The binder covered a largely hydrophobic, mostly helical surface of LeuO, a bacterial helix-turn-helix transcriptional regulator. Leucine, isoleucine and phenylalanine side chains made up its middle, with charged and polar groups around the rim.

Target sequence: MTDLCKLDLNLLKAFVVLLDECNVSRSAQRLSVTQPAMSGILNRLRESFNDPLFVRVQHGMQPTDRAIELGKIARQILTDTPLSTNTPQQAGCLK

Starting binder, a 90-residue miniprotein: SPADPFSKEEVEAYAKELMKLVAGMPGLKRAVKRHLKQGYFIMTILDVLRIVFKERAGEGKKEKKLAKAFEKFYKRVRKRHERKMKKLLN

Predicted starting complex, target first:
């Protein structure tokens, strides 16, 4: 049986990390990429979803309502795909 | 909190088409079914799935063909969604 479990969901994984961190620099560290690379990923996500996804606020960035809704679906897809591992770490903008 | 602009019948028809597109990906199929049952809008589910199909299009000929089929379906549904949203803002 040809294994279709090798789905490359790097862009979707990066979206979930951005939702967890609400911070480009911390997201870049978590994904082991440079900050310019992470900003490029965020731009690709904005194009894909046709939404700003995050807006600058006084002390950081905040997800849009649409990003929050998209994130609920994205997390489940990543949980249900092969090779996704459970990480019991806290999610969102906490910790 | 506004209601889904698609009727129940339209959602069911689009869901049937989507199930054919994800038939070869059981994990994805399961996730789609779960979210439809939970009341997520079909358009939001399709927005996330667009990323999945675009990213896997590079995996091979079969995946590229499937991504093209999904993109045609996505654009059709998105266009209908936008028309319905314009009516609601009238």
């Amino acid at each position: 049986m040809t294994d279709l479990c090798k789905l490359d969901l790097n862009l979707l994984k990066a979206f979930v990390v951005l939702l967890d961190e609400c911070n480009v620099s911390r997201s870049a560290q978590r994904l082991s990429v440079t900050q310019p690379a992470m900003s490029g990923i965020l731009n690709r996500l904005r194009e894909s979803f046709n939404d700003p996804l995050f807006v600058r606020v006084q002390h950081g960035m905040q997800p849009t309502d649409r990003a929050i809704e998209l994130g609920k679906i994205a997390r489940q897809i990543l949980t249900d795909t092969p090779l996704s591992t459970n990480t019991p770490q806290q999610a969102g903008c906490l910790k | 909190s506004p209601a889904d602009p698609f009727s129940k019948e339209e959602v069911e028809a689009y869901a049937k088409e989507l199930m054919k597109l994800v038939a070869g990906m059981p994990g994805l199929k399961r996730a789609v079914k779960r979210h439809l049952k939970q009341g997520y809008f079909i358009m939001t589910i399709l927005d996330v799935l667009r990323i999945v199909f675009k990213e896997r299009a590079g995996e091979g000929k079969k995946e590229k063909k499937l991504a093209k089929a999904f993109e045609k379906f996505y654009k059709r549904v998105r266009k209908r969604h936008e028309r319905k949203m314009k009516k609601l803002l009238n």

The binder's third helix laid Val48, Ile51 and Val52 on this surface, flanked by Asp47 and Glu55, while its second helix and the following loop covered the target from Lys72 to Asp80. All structures, and all gains and losses described here, were calculated rather than measured. Each mutant was compared with its parent, the best design up to that point. Residues belong to the binder unless assigned to the target.

## Mutant 1

Tyr40Met with Phe41Tyr was predicted to improve binding greatly, and this mutant became the parent. In the loop, Tyr40 had rested on target Lys72 and Ile73, whereas Met40 kept only Ile73. Neither residue at 41 made steady contact. The salt bridge to target Asp80 passed from Arg34 to Arg30. Flexible methionine may have let the second helix settle differently, but the two mutations were not separated.

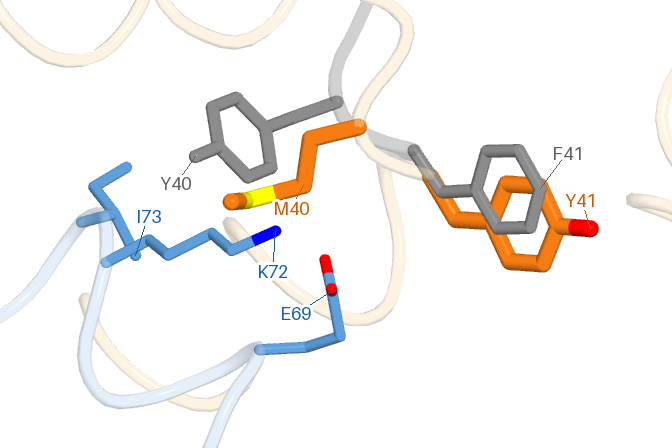
Tyr40Met and Phe41Tyr near target Glu69, Lys72 and Ile73, with old side chains gray, new ones orange and target residues blue. Only one of the repeated predictions is pictured each time, with dashes for its possible hydrogen bonds; the text goes by what most predictions agree on, which may be fewer bonds.

## Mutant 2

Leu49His with Arg78Leu was inferior by the score and was dropped. His49, in the third helix, pressed on target Ile77, which leucine had only grazed. Leu78 removed a positive charge near target Arg66. Any relief of repulsion was perhaps outweighed by setting a polar ring against a hydrophobic side chain.

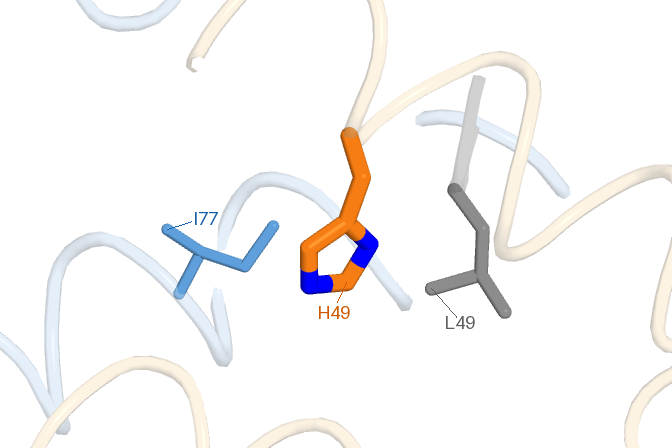
Leu49His beside target Ile77.

## Mutant 3

Leu28Ile and Arg30Ser gave what was expected to be a stronger binder, and both were carried forward. In the second helix, Leu28 had contacted target Ile77 and Arg30 had paired with target Asp80. Neither replacement made a steady contact, so the contacts did not explain the gain.

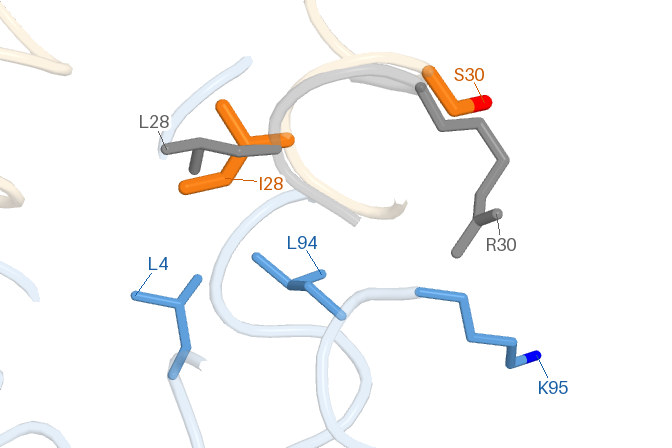
Leu28Ile and Arg30Ser with target Leu4, Leu94 and Lys95, the old binder laid onto the new pose.

## Mutant 4

Arg34Tyr with Leu49Tyr was predicted to impair binding severely, leaving the parent in place. The tyrosines leaned on target Gln76 and Ile77, respectively, which the old residues had only brushed. Meanwhile Ala31 lost target Gln76 and His35 lost target Lys72, suggesting that the rings displaced the second helix.

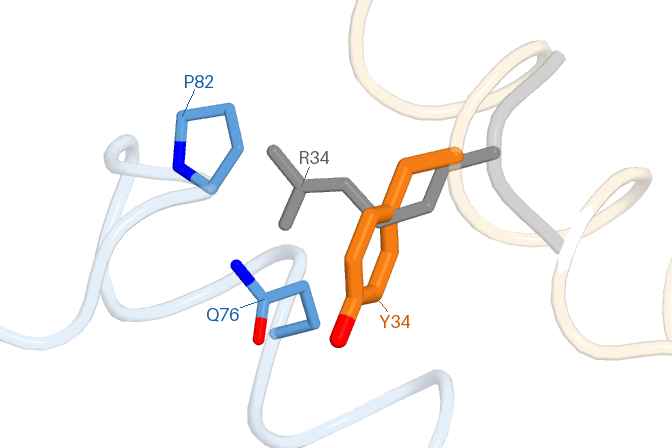
Arg34Tyr near target Gln76 and Pro82.

## Mutant 5

The combination of Ile45Tyr and Leu49Ile was far inferior by the score and was discarded. In the third helix, Tyr45 extended its position's contact from target Ile73 to Ile77, which Ile49 also met. Arg34 gained a salt bridge to target Asp80, but Asp47 lost target Phe49 and His35 lost target Lys72. The added bulk may have disturbed how both helices sat.

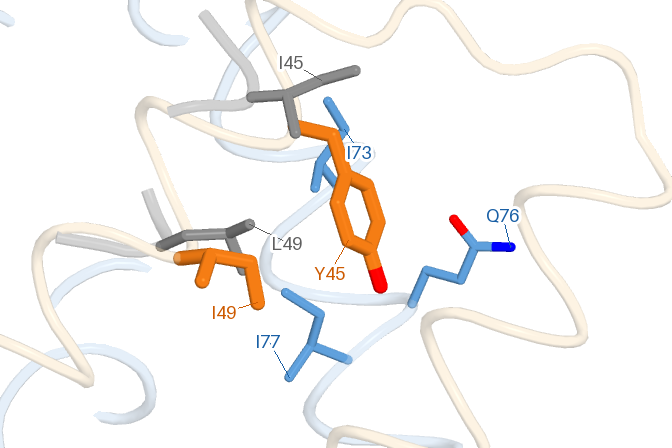
Ile45Tyr and Leu49Ile by target Ile73, Gln76 and Ile77.

## Mutant 6

His35Leu with Leu49Ile was predicted to improve binding, making this the new parent. His35 had lain against target Lys72 and Ile73; Leu35 covered Ile73 and Gln76, plausibly a better match for that partly nonpolar patch. Ile49, like leucine, scarcely reached target Ile77. Met25 and Ile28 picked up target Leu7, and Ser30 hydrogen-bonded to target Asp80, although the third helix shed some contacts.

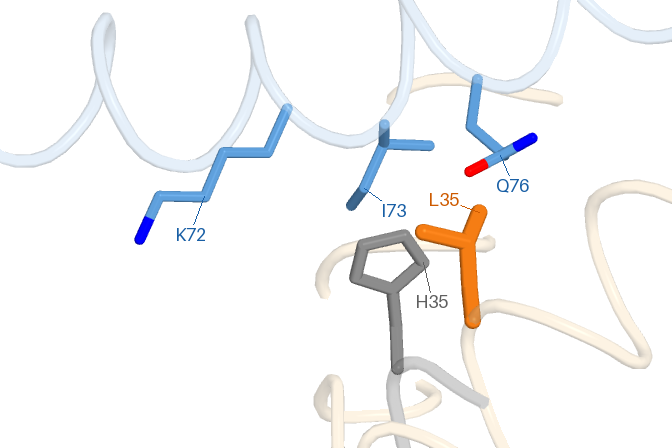
His35Leu among target Lys72, Ile73 and Gln76.

## Mutant 7

With Ala31Glu and Ile49Val, the design was expected to be a much weaker binder and was not kept. Ala31 had nestled against target Gln76, Ile77 and Asp80, its backbone hydrogen-bonding to Asp80. Glu31 instead met target Lys72, Ile73 and Gln76 in a different binding pose, while Val49 remained marginal. A longer, acidic side chain probably could not fit so close to the aspartate.

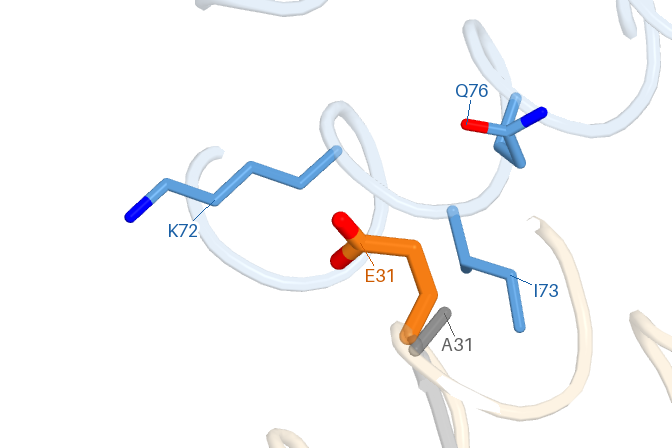
Ala31Glu with target Lys72, Ile73 and Gln76, the old binder laid onto the new pose.

## Mutant 8

Val52Asp with Arg56Tyr was predicted to impair binding heavily and was rejected. Val52 had sat on target Leu9 and Leu12, and Arg56 on target Leu7. The mutant could not be placed reliably, so its contacts were unknown. Burying a carboxylate among leucines was a likely cost.

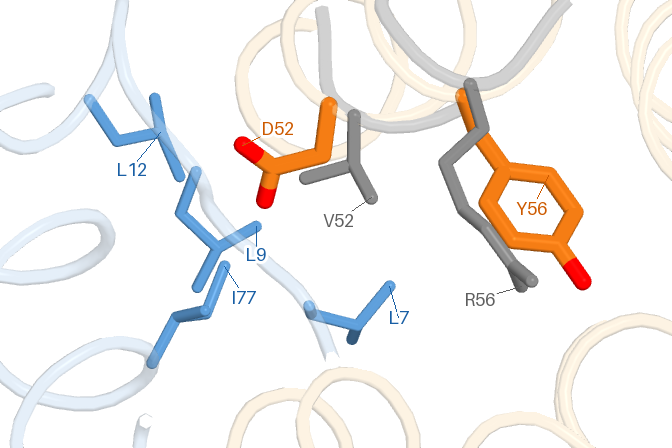
Val52Asp and Arg56Tyr laid onto the parent's pose, near target Leu7, Leu9, Leu12 and Ile77.

## Mutant 9

Leu35Ser with Ile49Leu was inferior by the score, so the parent stood. Serine hardly reached target Ile73 and Gln76, which Leu35 had covered, and position 49 stayed peripheral. Because the parent of mutant 6 also had Leu49, the two comparisons together suggested, without isolating it, that leucine's nonpolar bulk at 35 was useful.

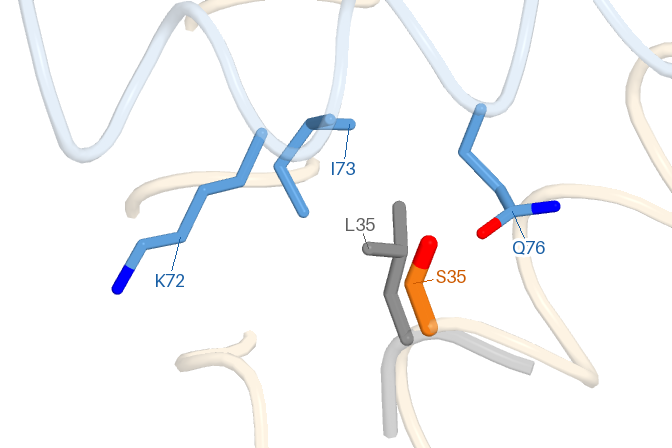
Leu35Ser facing target Lys72, Ile73 and Gln76.

## Mutant 10

Ser30Ala and Ala31Met yielded what was expected to be a far weaker binder, and neither was retained. No dependable binding mode emerged. Alanine lacked the hydroxyl with which Ser30 could bond to target Asp80, and methionine probably overfilled the tight space at 31, as glutamate may have done.

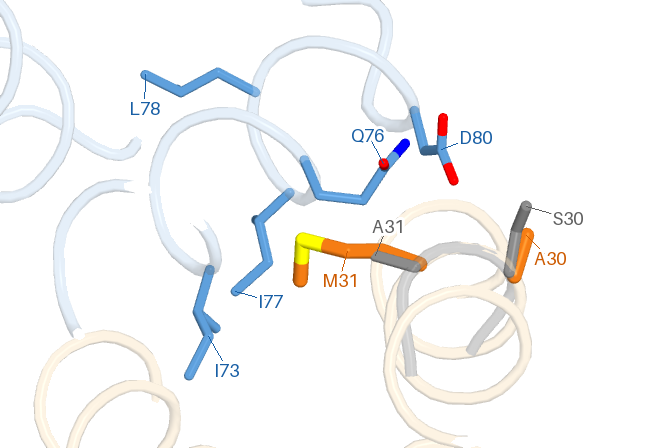
Ser30Ala and Ala31Met laid onto the parent's pose, near target Gln76, Ile77 and Asp80.

## Mutant 11

Ile51Phe with Glu55Thr was predicted to impair binding sharply and was set aside. Phe51 kept isoleucine's partners, target Leu11, Leu12, Ser48 and Phe49, and added Leu45. Thr55, however, touched only target Leu9, giving up glutamate's hydrogen bonds to the backbone of target Asn10 and Leu11. Extra hydrophobic contact apparently did not replace that polar anchor.

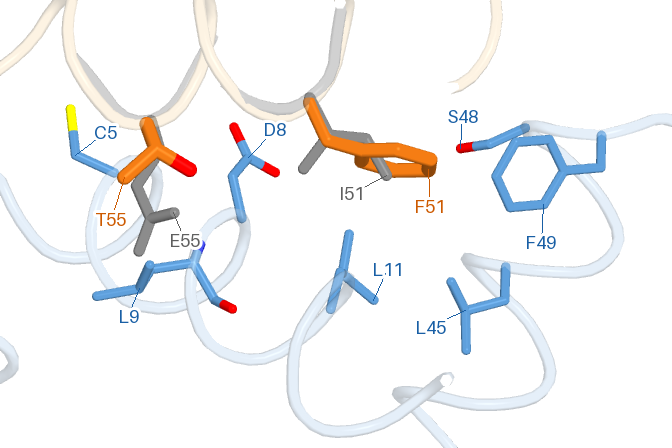
Ile51Phe and Glu55Thr with target Leu9, Leu11, Leu45 and Phe49, the old binder laid onto the new pose.

## Mutant 12

Arg34Lys with Val52Phe came out far inferior by the score and went no further. Lysine preserved arginine's contact with target Gln76 and its salt bridge to Asp80. Phe52 kept target Leu12 but traded Leu9 for Thr81, and Met25, Ile28 and Arg56 all lost target Leu7. The ring seemed the likelier culprit, perhaps pushing that target loop away.

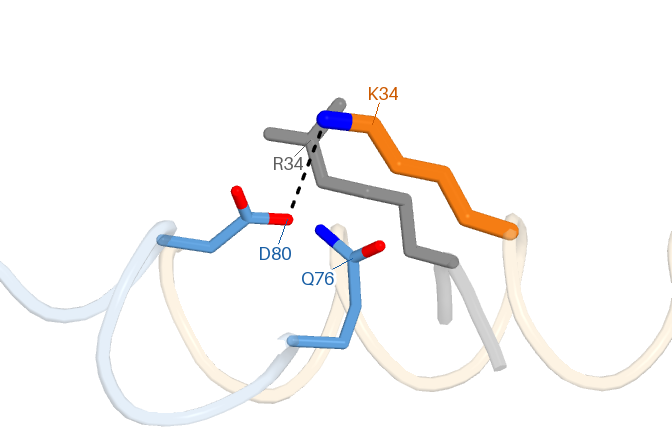
Arg34Lys beside target Gln76 and Asp80.

## Mutant 13

A much weaker binder was expected from Gly24Trp with Ile51Trp, and the parent was retained. Loop position 24 made no steady contact before or after. Trp51 lost target Phe49, Val48 lost target Leu12, and Glu59 came near the like-charged target Asp8. The indole may have been too large for the pocket, though losing a loop glycine could also have mattered.

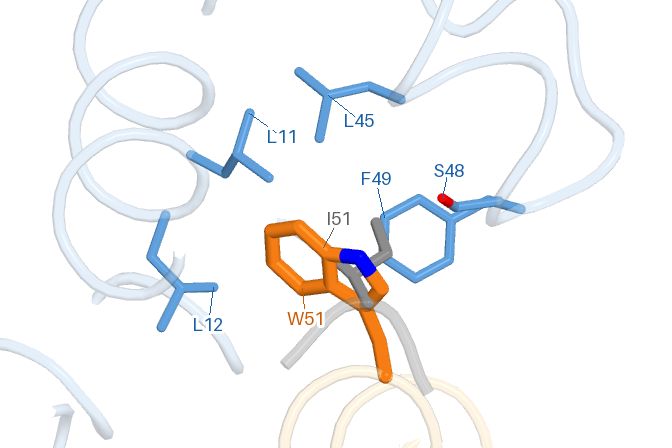
Ile51Trp among target Leu11, Leu12, Leu45, Ser48 and Phe49.

## Mutant 14

Ile28Tyr with Asp47Gly was predicted to impair binding greatly and was abandoned. Ile28 had spanned target Leu7 and Ile77, and Asp47 had formed a salt bridge with target Arg66. The mutant's placement was uncertain. Glycine removed that charge and tends to destabilize helices, while tyrosine may have crowded its site.

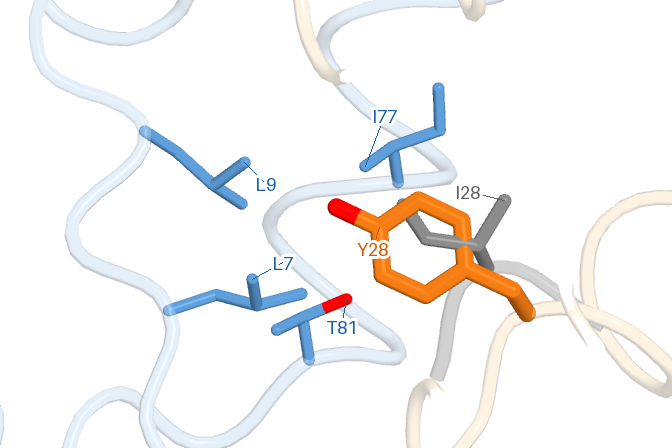
Ile28Tyr laid onto the parent's pose, near target Leu7, Leu9, Ile77 and Thr81.

## Mutant 15

By the score, Ser30Arg with Glu55Asp was inferior, and the parent was unchanged. Arg30 still met target Asp80, now hydrogen-bonding to its backbone. Asp55 kept the negative charge but, one methylene shorter, lost the bonds to the backbone of target Asn10 and Leu11. Reach therefore seemed to matter at 55.

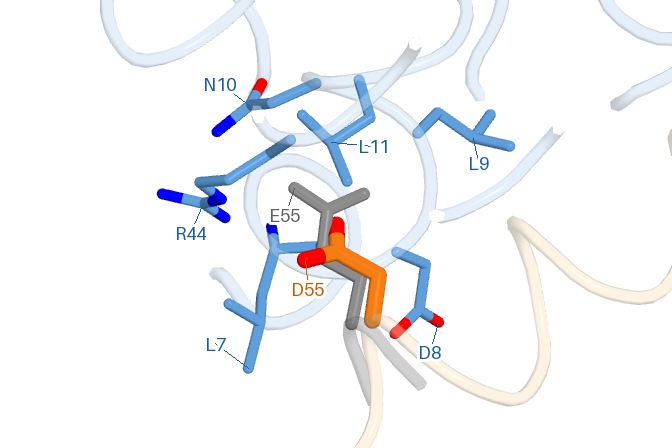
Glu55Asp beside target Asp8, Leu9, Asn10 and Leu11.

## Mutant 16

Thr44Ile and Arg50Lys, both in the third helix, were expected to make a weaker binder and were not adopted. Ile44 rested on target Ile73 as threonine had, and Lys50, like arginine, only skimmed target Ser48. Glu59 drew near target Asp8, a possible repulsion, but the contacts otherwise offered little explanation.

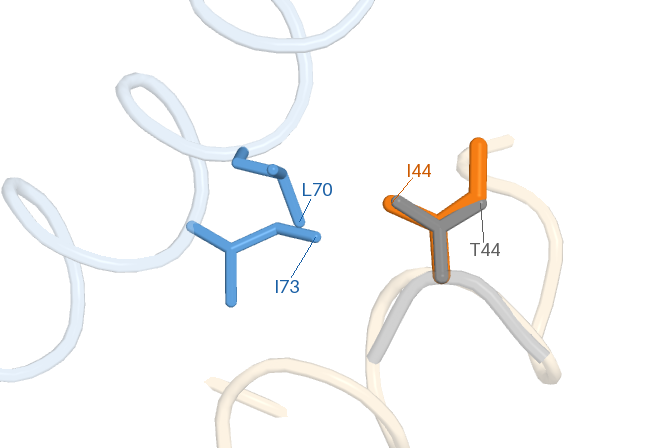
Thr44Ile near target Leu70 and Ile73.

## Mutant 17

Ile51Phe with Glu55Pro was far inferior by the score and was discarded. The binder shifted, with Phe51 gaining target Leu45 but losing Leu12. Pro55 made no steady contact, forfeiting glutamate's hydrogen bonds and probably distorting the helix. Since both Phe51 mutants also lacked Glu55, phenylalanine's own effect remained unresolved.

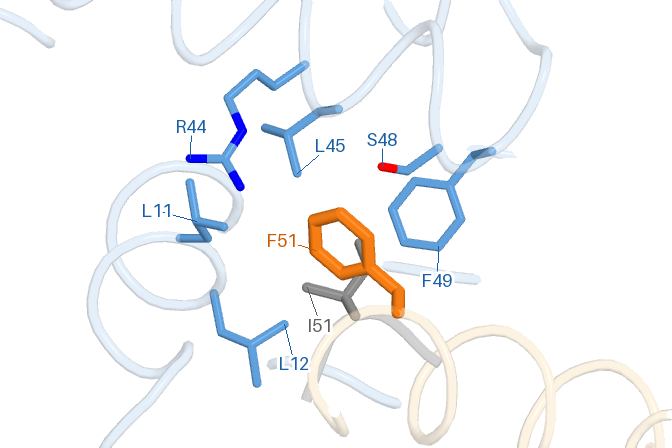
Ile51Phe among target Leu11, Leu12, Leu45 and Phe49.

## Mutant 18

Arg34His with Ile51Asp was predicted to impair binding severely and was rejected. No trustworthy arrangement of the complex was found. Histidine, shorter and mostly neutral, was a poor substitute in the salt bridge to target Asp80, and aspartate would have put a charge into the hydrophobic pocket that Ile51 filled.

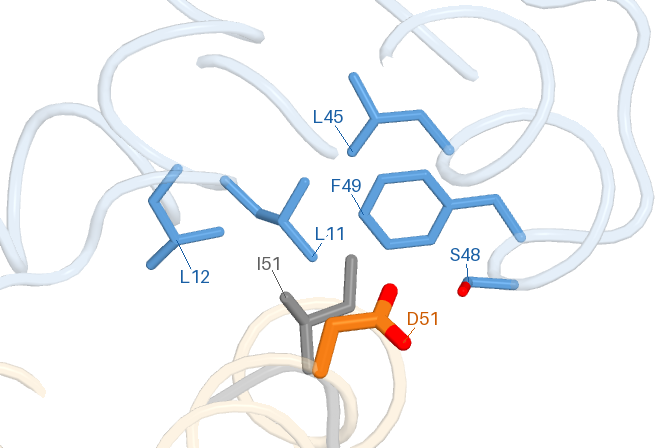
Ile51Asp laid onto the parent's pose, near target Leu11, Leu12, Leu45 and Phe49.

## Mutant 19

Ala31Glu with Glu55Leu was expected to be a far weaker binder and was dropped. Its position on the target could not be established. Glutamate again occupied the snug site beside target Asp80, and leucine could not accept hydrogen bonds from the backbone of target Asn10 and Leu11, so both ends of the interface probably suffered.

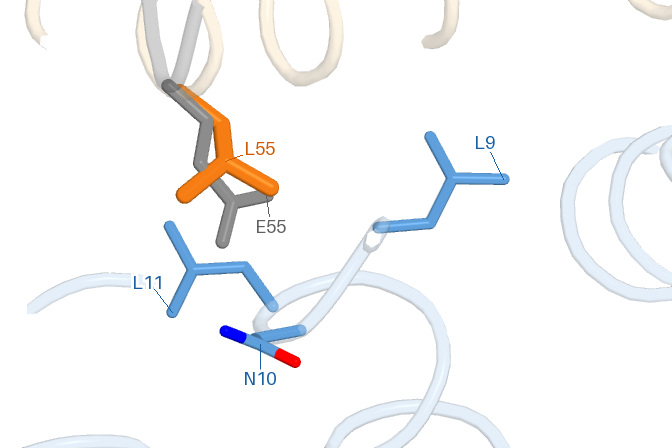
Glu55Leu laid onto the parent's pose, near target Leu9, Asn10 and Leu11.

## What LeuO wanted from a binder

Mutant 6 was the best design overall, far superior to the start by the score and with a confidently predicted interface. It carried Leu28Ile, Arg30Ser, His35Leu, Tyr40Met, Phe41Tyr and Leu49Ile.

Final sequence: SPADPFSKEEVEAYAKELMKLVAGMPGIKSAVKRLLKQGMYIMTILDVIRIVFKERAGEGKKEKKLAKAFEKFYKRVRKRHERKMKKLLN

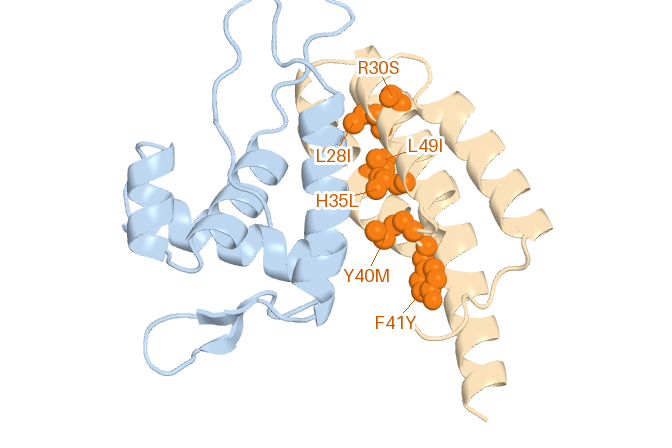
The final complex, with the target pale blue, the binder pale orange and side chains that differ from the start as orange spheres.

The predictions favored a compact aliphatic center: Val48 against target Leu12, Phe49, Leu70, Ile73 and Ala74; Ile51 against target Leu11, Leu12, Ser48 and Phe49; and Val52 against target Leu9 and Leu12. Nonpolar Leu35 and Met40 covered target Ile73, while Met25 and Ile28 reached target Leu7.

At the rim, they favored a full-length glutamate at 55 for the backbone of target Asn10 and Leu11, and a small residue at 31 beside target Asp80. The best design also engaged that aspartate through Ser30 and Arg34, and paired Asp47 with target Arg66.

The predictions disfavored mutants with acids at 51 or 52, larger residues at 31, any tested replacement of Glu55, or aromatic rings at 28, 45, 49, 51 or 52. Because mutations came in pairs, these preferences were inferences, best supported where different mutants agreed, as at 31, 51 and 55.